# Shaping a minibinder against a Hyphomicrobiales acetyltransferase

The target is an acetyltransferase from Hyphomicrobiales, possibly a single domain of it: MTQTVQHDPSRHRFELAVDGETVFTEYRLTPGVITFLHTLTPPRLRGRGLAAIVVKAALDYARSEKLQVVPACWYVNEYIDTHPEFQDLRVQRAT

The starting design is a minibinder of 94 residues: SYYYYSDDPEDLIIYAMYQSDKYEYYRRRAKRGGGADAAEAARALRNDLELAELIRKHAKNDRQRELAERLIEALRQGKSYDEIMDILVELMDA

Predicted complex (target, then binder):
Amino acid sequence: MTQTVQHDPSRHRFELAVDGETVFTEYRLTPGVITFLHTLTPPRLRGRGLAAIVVKAALDYARSEKLQVVPACWYVNEYIDTHPEFQDLRVQRAT
Amino acid sequence: SYYYYSDDPEDLIIYAMYQSDKYEYYRRRAKRGGGADAAEAARALRNDLELAELIRKHAKNDRQRELAERLIEALRQGKSYDEIMDILVELMDA
Repeated sequence: MTQTVQHDPSRHRFELAVDGETVFTEYRLTPGVITFLHTLTPPRLRGRGLAAIVVKAALDYARSEKLQVVPACWYVNEYIDTHPEFQDLRVQRAT
Repeated sequence: SYYYYSDDPEDLIIYAMYQSDKYEYYRRRAKRGGGADAAEAARALRNDLELAELIRKHAKNDRQRELAERLIEALRQGKSYDEIMDILVELMDA
């Protein structure tokens, strides 16, 4: 079984199909910035690390496109916090 | 603490989805004996309830207000993550 994350730009999400169900992370795109709004793992797929696979692919994409990341989704925020290689992607807030 | 303050229901709903995901994550970890994880889950649930009350307060129409009231009740009753998220998704469309 091939587990390859697909990017669906028309639905603004990165997704992974497993056993007839879909794990995905949904985003909003603005100039230079990708905002991750929600990450969904279907109940039967939870506990297998699949959301991390999807989020990593989404962050790799953000890096390749030179986008800054707004982690409005908790899973993405937690992933960045625990993976130093992605922390530079986080958008800097003006205060 | 990093809190986003907004009167806009759309922002509040996104923040509530954030807290609901955090609650589910720490709740599952706490079942494996993590006391610190239980504290994080409790904090996320309190934040979720506060956000649900703010969504109700700033609701822009009766549908949003009704769904926010359902969200508050569901959170107080300890409804499942899936039930909570279904309400939040419906709120996003209201």

The site on the target spans strands (Glu26, Arg28, Leu37 to Leu40, Val70 and Pro71), loops (Arg46, Ala72, Cys73, Arg93 and Ala94) and helical positions (Trp74 and Asn77). Every structure and every effect on binding described here is predicted by computer, not measured.

Each trial mutates the binder and is compared with the working design, meaning the best one so far. At first that is the starting design, which has no dependable predicted position on the target.

## Binder helix 1

Q: Trial 1 reverses a charge in helix 1 with Lys22→Asp. What happens?

A: The variant comes out behind in the prediction. Neither it nor the starting design settles reliably on the target, so there are no contacts to explain the difference.

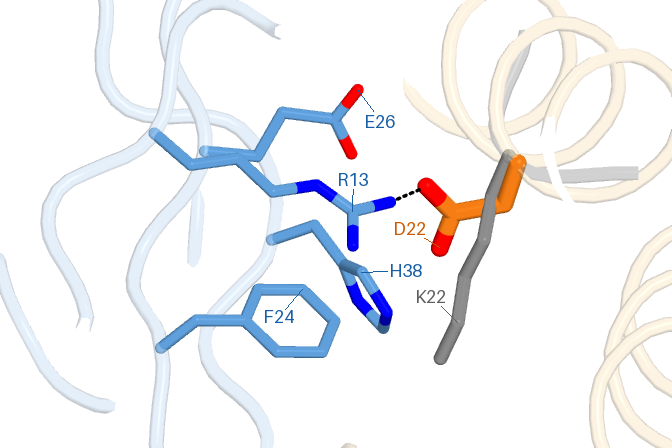
Lys22→Asp near target Arg13, Phe24, Glu26 and His38, with the old side chain in gray, the new one in orange and the target's residues in blue. In every panel, a dashed line is a polar contact in that particular model; the text counts only contacts that most of the models share.

Q: Trial 2 removes the neighbouring negative charge with Asp21→Thr. How does it compare?

A: It is inferior by the score. The binder's placement is uncertain with either residue, which leaves the cause open, and the starting design stays.

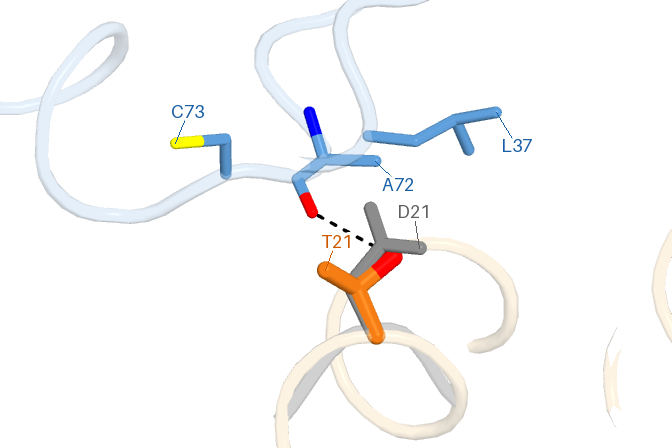
Asp21→Thr with target Leu37, Ala72 and Cys73.

Q: Trial 3 combines Met17→Phe, Tyr25→His, Tyr26→Phe and Arg28→Ile, all in helix 1. What do they do together?

A: They come out ahead in the prediction, and this variant becomes the working design. The binder now has a well-defined pose. Its Phe17 rests against target Leu37, its His25 and Phe26 both lie against target Trp74, and its Ile28 grazes target Arg46. Rings suit leucine and tryptophan neighbours because they cover broad nonpolar surfaces. That may be what seats the helix, but no one of the four mutations can be given the credit.

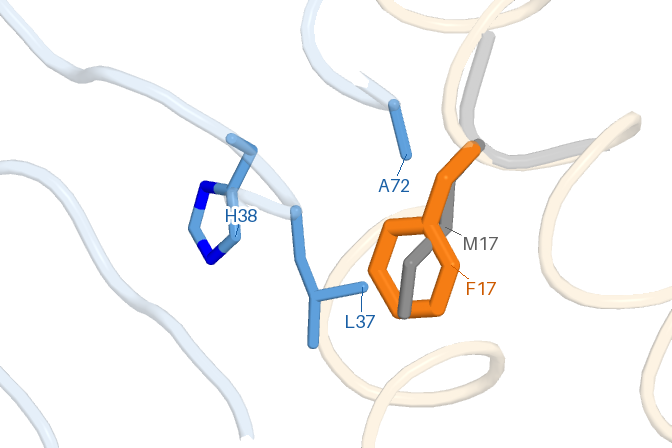
Met17→Phe with target Leu37, His38 and Ala72.

## Helix 4 alongside helix 1

Q: Trial 4 puts Asp93→Gln into helix 4. What is the effect?

A: The variant falls far behind in the prediction. Binder Asp93 forms a salt bridge with target Arg28, and with glutamine the whole pose becomes uncertain. Glutamine can form hydrogen bonds but has no charge to pair with arginine, so the loss of that pairing is a likely cause.

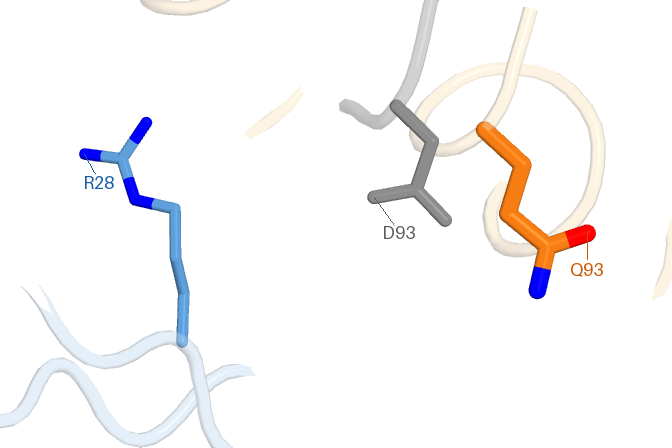
Asp93→Gln with target Arg28.

Q: Trial 5 brings together Tyr18→Phe, Ile28→Tyr, Tyr81→Phe and Asp93→Asn. How does the set fare?

A: It is inferior by the score, and has no trustworthy pose. In the working design, binder Tyr18 makes a backbone-to-backbone hydrogen bond with target Ala72 and leans on Ala72, Trp74 and Asn77. Binder Ile28 only grazes Arg46, and Tyr81 brushes target His38, Thr39 and Leu40. The neutralized Asp93 is a suspect, though the two lost hydroxyls and the larger ring at position 28 could also matter.

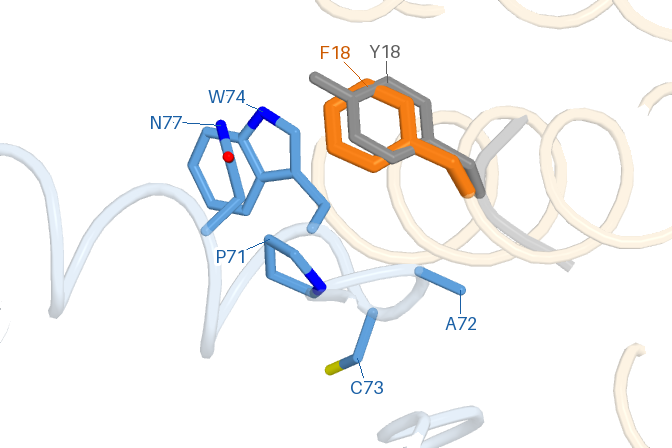
Tyr18→Phe with target Pro71, Ala72, Cys73, Trp74 and Asn77.

Q: What follows from Phe17→Ile, Lys22→Tyr, Tyr81→Trp and Val89→Glu in trial 6?

A: By the score, the result is far inferior, and its placement is unreliable. Binder Phe17 gives up its ring against target Leu37, and Lys22, which lies along target Trp74, gives up its flexible, charged chain. Position 81 grows bulkier, while Val89, lightly touching target Glu26, Arg28 and His38, becomes an acid. Any of these could disturb the fit.

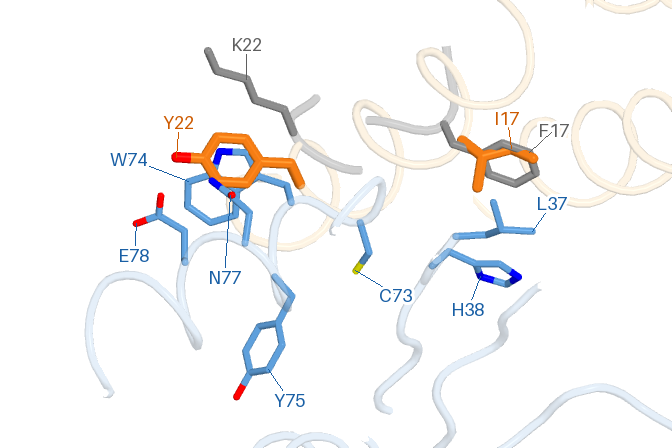
Phe17→Ile and Lys22→Tyr with target residues including Leu37, His38, Trp74 and Asn77.

Q: Trial 7 makes the single mutation Lys22→Glu. Where does it land?

A: It comes out behind in the prediction. Glutamate still lies against target Trp74, as lysine does, so the contacts alone do not account for the drop. Lysine's longer hydrocarbon stretch and positive tip may suit the electron-rich indole ring better than an acid does. Aspartate also does worse here in trial 1, though without a pose to interpret.

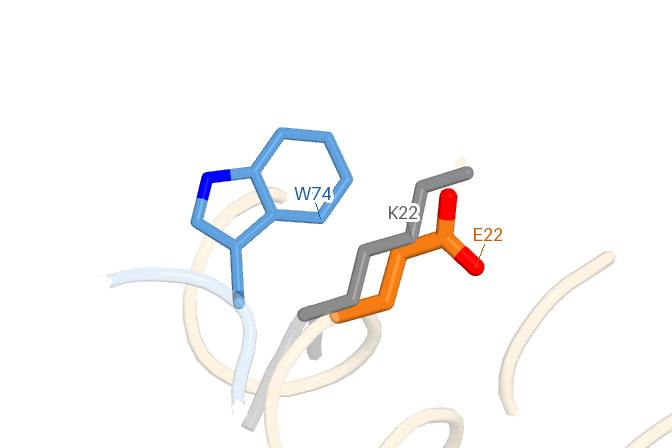
Lys22→Glu with target Trp74.

Q: Trial 8 replaces a ring in helix 4 with a long, positive side chain through Tyr81→Arg. How does it do?

A: The variant is inferior by the score. Binder Tyr81 brushes target His38, Thr39 and Leu40, whereas arginine keeps only the light touches on His38 and Thr39. A ring may cover this partly nonpolar patch better, although such faint contacts are thin evidence.

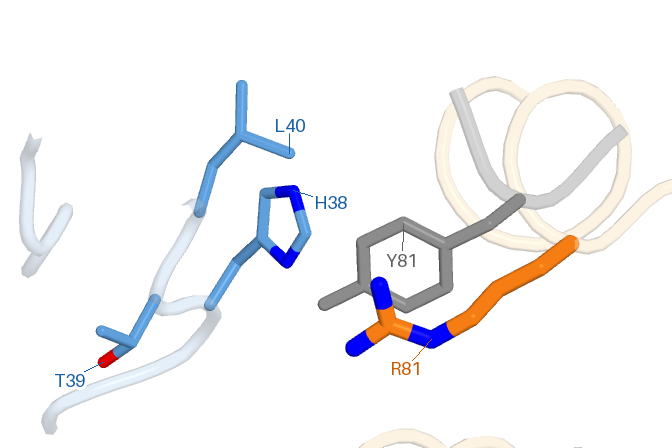
Tyr81→Arg with target His38, Thr39 and Leu40.

## Around target Trp74 and Arg28

Q: Trial 9 joins Asp21→Tyr, Lys22→Asp, His25→Phe and Asp93→Glu. What is the outcome?

A: The prediction puts it far behind, with no dependable pose. Binder Asp21, Lys22 and His25 all press on target Trp74, and Asp21 also hydrogen-bonds to the backbone of target Trp74 and Tyr75. A bulky tyrosine may be unable to take over that role. Glu93 keeps the charge needed to pair with target Arg28 but is longer, and this mixture cannot show whether it would serve.

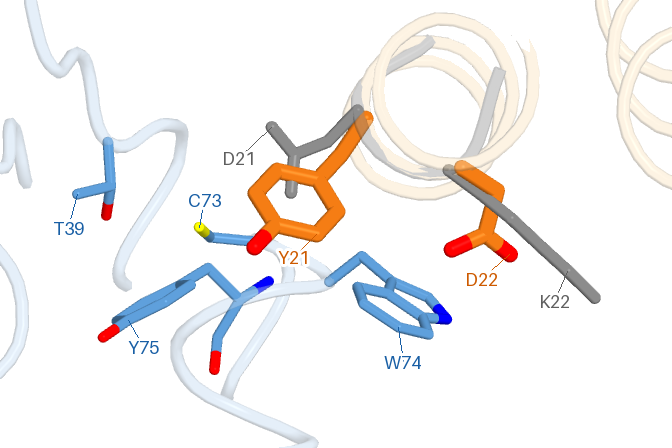
Asp21→Tyr and Lys22→Asp with target Thr39, Cys73, Trp74 and Tyr75.

Q: Trial 10 tests Asp93→Asn by itself. What does that change?

A: The design is far inferior by the score, and the pose that holds the salt bridge to target Arg28 is no longer reliable. Asparagine has almost the shape of aspartate but lacks its charge. Together with the glutamine result, this suggests that the negative charge matters and that polarity alone is insufficient.

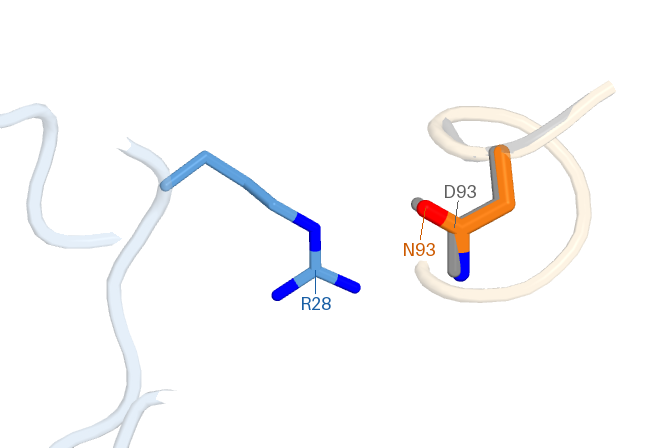
Asp93→Asn with target Arg28.

Q: In trial 11, what comes of Phe17→Tyr, Tyr18→Gln, Lys22→Asn and Tyr81→Asn?

A: This set comes out far behind in the prediction, and where it sits is unclear. It adds a hydroxyl to the ring facing target Leu37, and puts amides in place of two binder side chains on target Trp74 and one near Leu40. Amides offer little nonpolar surface, so poorer packing is plausible, though the effects cannot be separated.

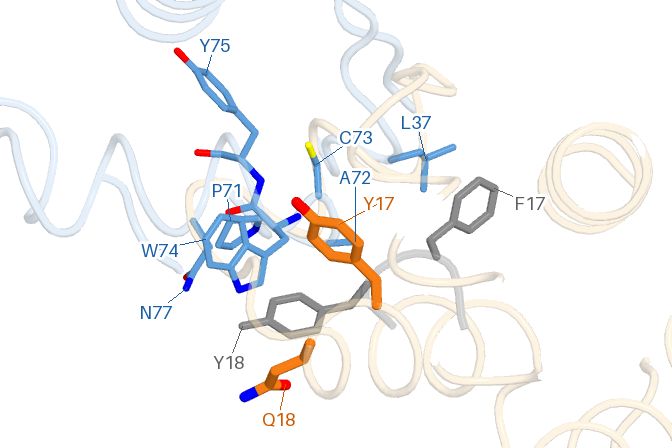
Tyr18→Gln and Phe17→Tyr with target residues including Leu37, Ala72, Trp74 and Asn77.

Q: Trial 12 carries Tyr18→Phe, Lys22→Asp, Phe26→Tyr and Val89→Ile. How does it rank?

A: It ranks as far inferior by the score and lacks a settled pose. Three of the mutations look modest, removing a hydroxyl, adding another and enlarging valine by a carbon. However, binder positions 18, 22 and 26 all meet target Trp74, so much of its surroundings changes at once. The acid at position 22 is one suspect, given the earlier trials there.

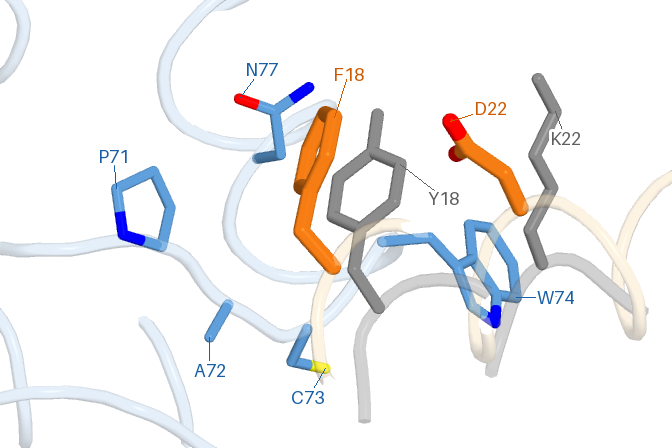
Tyr18→Phe and Lys22→Asp with target Pro71, Ala72, Cys73, Trp74 and Asn77.

Q: What about Phe17→Leu, Lys22→Tyr, Glu24→Tyr and Asp93→Gln, the mutations of trial 13?

A: Together they come out far behind in the prediction, with an uncertain pose. Asp93→Gln causes a large drop even alone, so removing the partner of target Arg28 could be enough. Little can be learned about the changes facing target Leu37 and Trp74, or about binder Glu24, which only skims target Arg46.

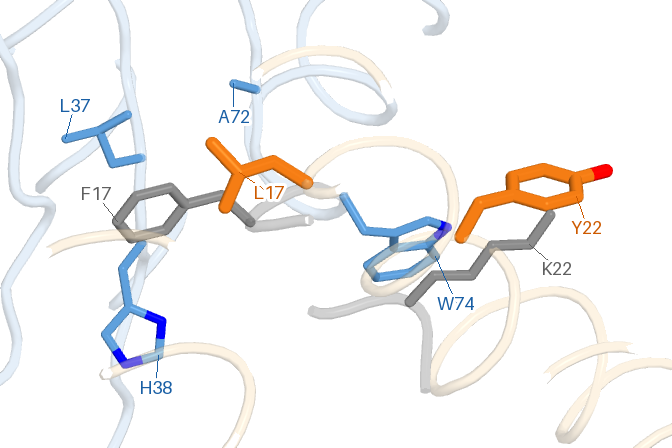
Phe17→Leu and Lys22→Tyr with target Leu37, His38, Ala72 and Trp74.

Q: Trial 14 applies Tyr18→Gln, Phe26→Asn, Tyr81→Phe and Met85→Ile. What results?

A: The score marks it as far inferior, and it cannot be placed with confidence. The binder loses two rings that lie against target Trp74. Its flexible Met85, which rests on target His38, also becomes a stiffer, branched residue, and nearby position 81 loses a hydroxyl. Reduced cover for the tryptophan is a reasonable guess at the cause, but is not isolated.

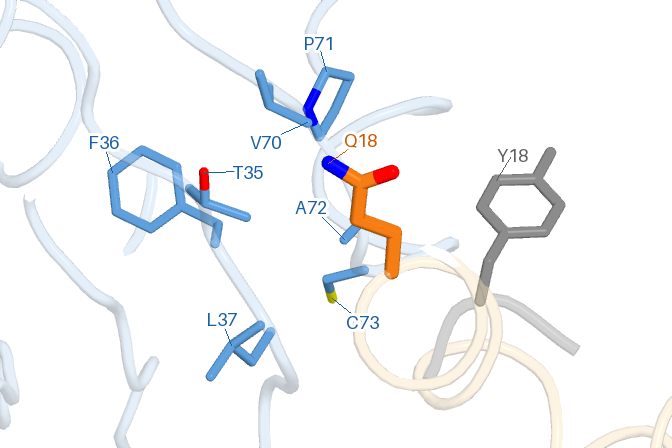
Tyr18→Gln with target residues including Leu37, Val70, Pro71, Ala72 and Cys73.

## Around target Leu37 and His38

Q: Trial 15 makes Asp21→Thr, as trial 2 does, but in the present working design. What happens here?

A: It comes out far ahead in the prediction and becomes the working design, keeping the mutations of trial 3. Aspartate rests on target Trp74 and hydrogen-bonds to the backbone of Trp74 and Tyr75. Threonine keeps the bond to the Trp74 backbone and nestles against target His38 and Cys73 instead. Binder Met92 also gains a contact with target Leu37.

Threonine offers a hydroxyl for bonding and a methyl for packing, and as a neutral residue it is probably easier to bury. Its opposite outcome in trial 2 suggests that these advantages count only once the surrounding residues hold the helix in place.

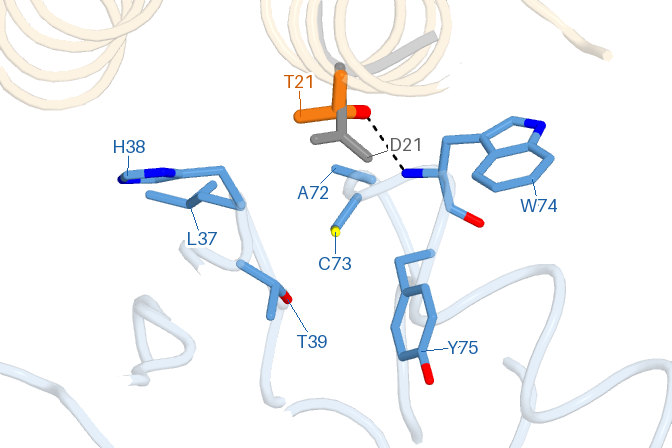
Asp21→Thr with target residues including His38, Cys73, Trp74 and Tyr75.

Q: Trial 16 combines Asp11→Ala, Phe17→Leu, Phe26→Tyr and Val89→Gly. How do they fare?

A: The variant is far inferior by the score, and its pose is doubtful. Binder Asp11 barely reaches target Arg93, and Val89 only brushes target Glu26, Arg28 and His38, but Phe17 and Phe26 sit against target Leu37 and Trp74. Altering those rings may spoil the fit, and glycine may loosen helix 4. The trial does not distinguish these possibilities.

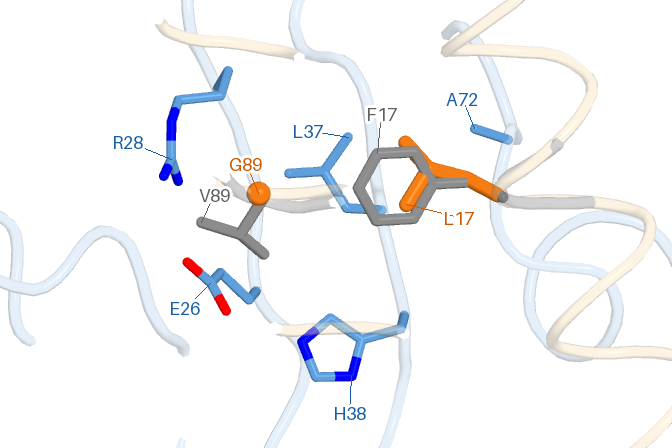
Phe17→Leu and Val89→Gly with target Glu26, Arg28, Leu37, His38 and Ala72.

Q: Trial 17 isolates Val89→Ile in helix 4. What is the effect?

A: It comes out about level in the prediction, so valine stays. Both side chains just brush target Glu26, Arg28 and His38, and the extra carbon seems to find nothing more to grip.

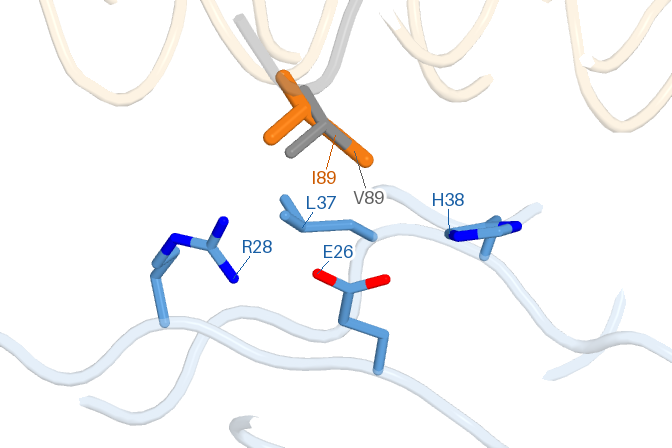
Val89→Ile with target Glu26, Arg28, Leu37 and His38.

Q: Trial 18 introduces a ring into helix 4 with Met92→Phe. How does it compare?

A: By the score the two are roughly tied, and methionine is kept. Phenylalanine preserves the packing on target Arg28 and Leu37 and also reaches target Thr35. Elsewhere, binder Tyr18 stops packing against target Ala72, so the gain and the loss may cancel.

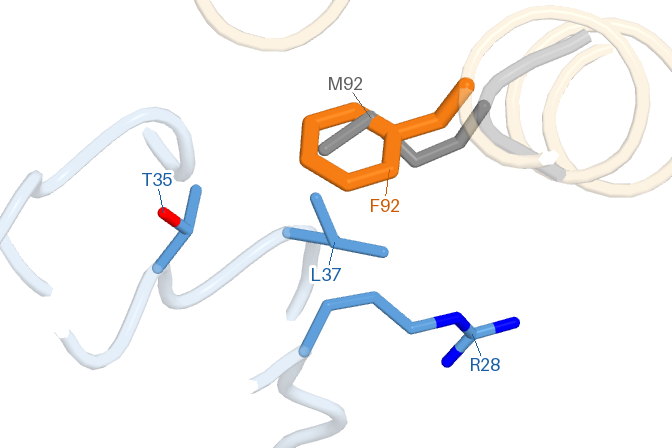
Met92→Phe with target Arg28, Thr35 and Leu37.

## What this target wants from a binder

The best design overall is the one from trial 15: SYYYYSDDPEDLIIYAFYQSTKYEHFRIRAKRGGGADAAEAARALRNDLELAELIRKHAKNDRQRELAERLIEALRQGKSYDEIMDILVELMDA

It carries Met17→Phe, Asp21→Thr, Tyr25→His, Tyr26→Phe and Arg28→Ile. In the prediction it comes out far ahead of the start, with a confidently modelled interface.

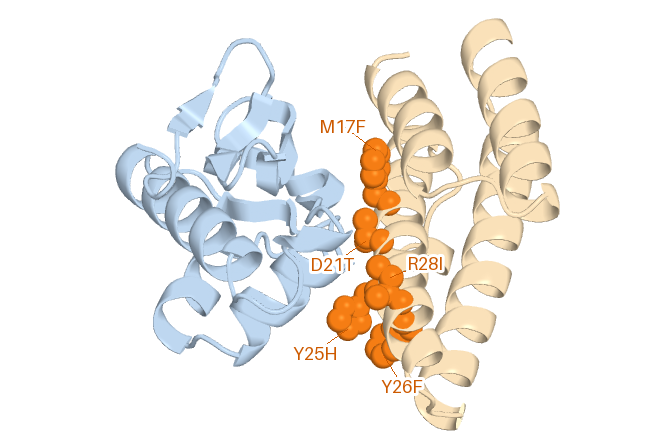
The whole final complex, with the target in pale blue, the binder in pale orange and the side chains that differ from the start as orange spheres.

The predictions favor a helix 1 that surrounds target Trp74 with the rings of Tyr18, His25 and Phe26 and the long chain of Lys22. Binder Tyr18 also meets target Asn77 and bonds to the backbone of Ala72. Nonpolar side chains complete this face, with binder Ile14 on target Ala72, Phe17 on Leu37 and Ile28 on Arg46. The rings are tested only in groups, so their individual importance is uncertain. Within this setting, position 21 does best with threonine, which is small and neutral, bonds to the target backbone and packs against target His38 and Cys73.

On helix 4, the predictions favor a negatively charged Asp93 paired with target Arg28, supported by binder Met85 on target His38 and Met92 on target Arg28 and Leu37. Isoleucine at 89 and phenylalanine at 92 are tolerated without gain. The changes to avoid, by the same predictions, are a neutral amide at binder position 93, an acid at 22, arginine at 81, and combinations that replace the rings around target Trp74 with polar side chains.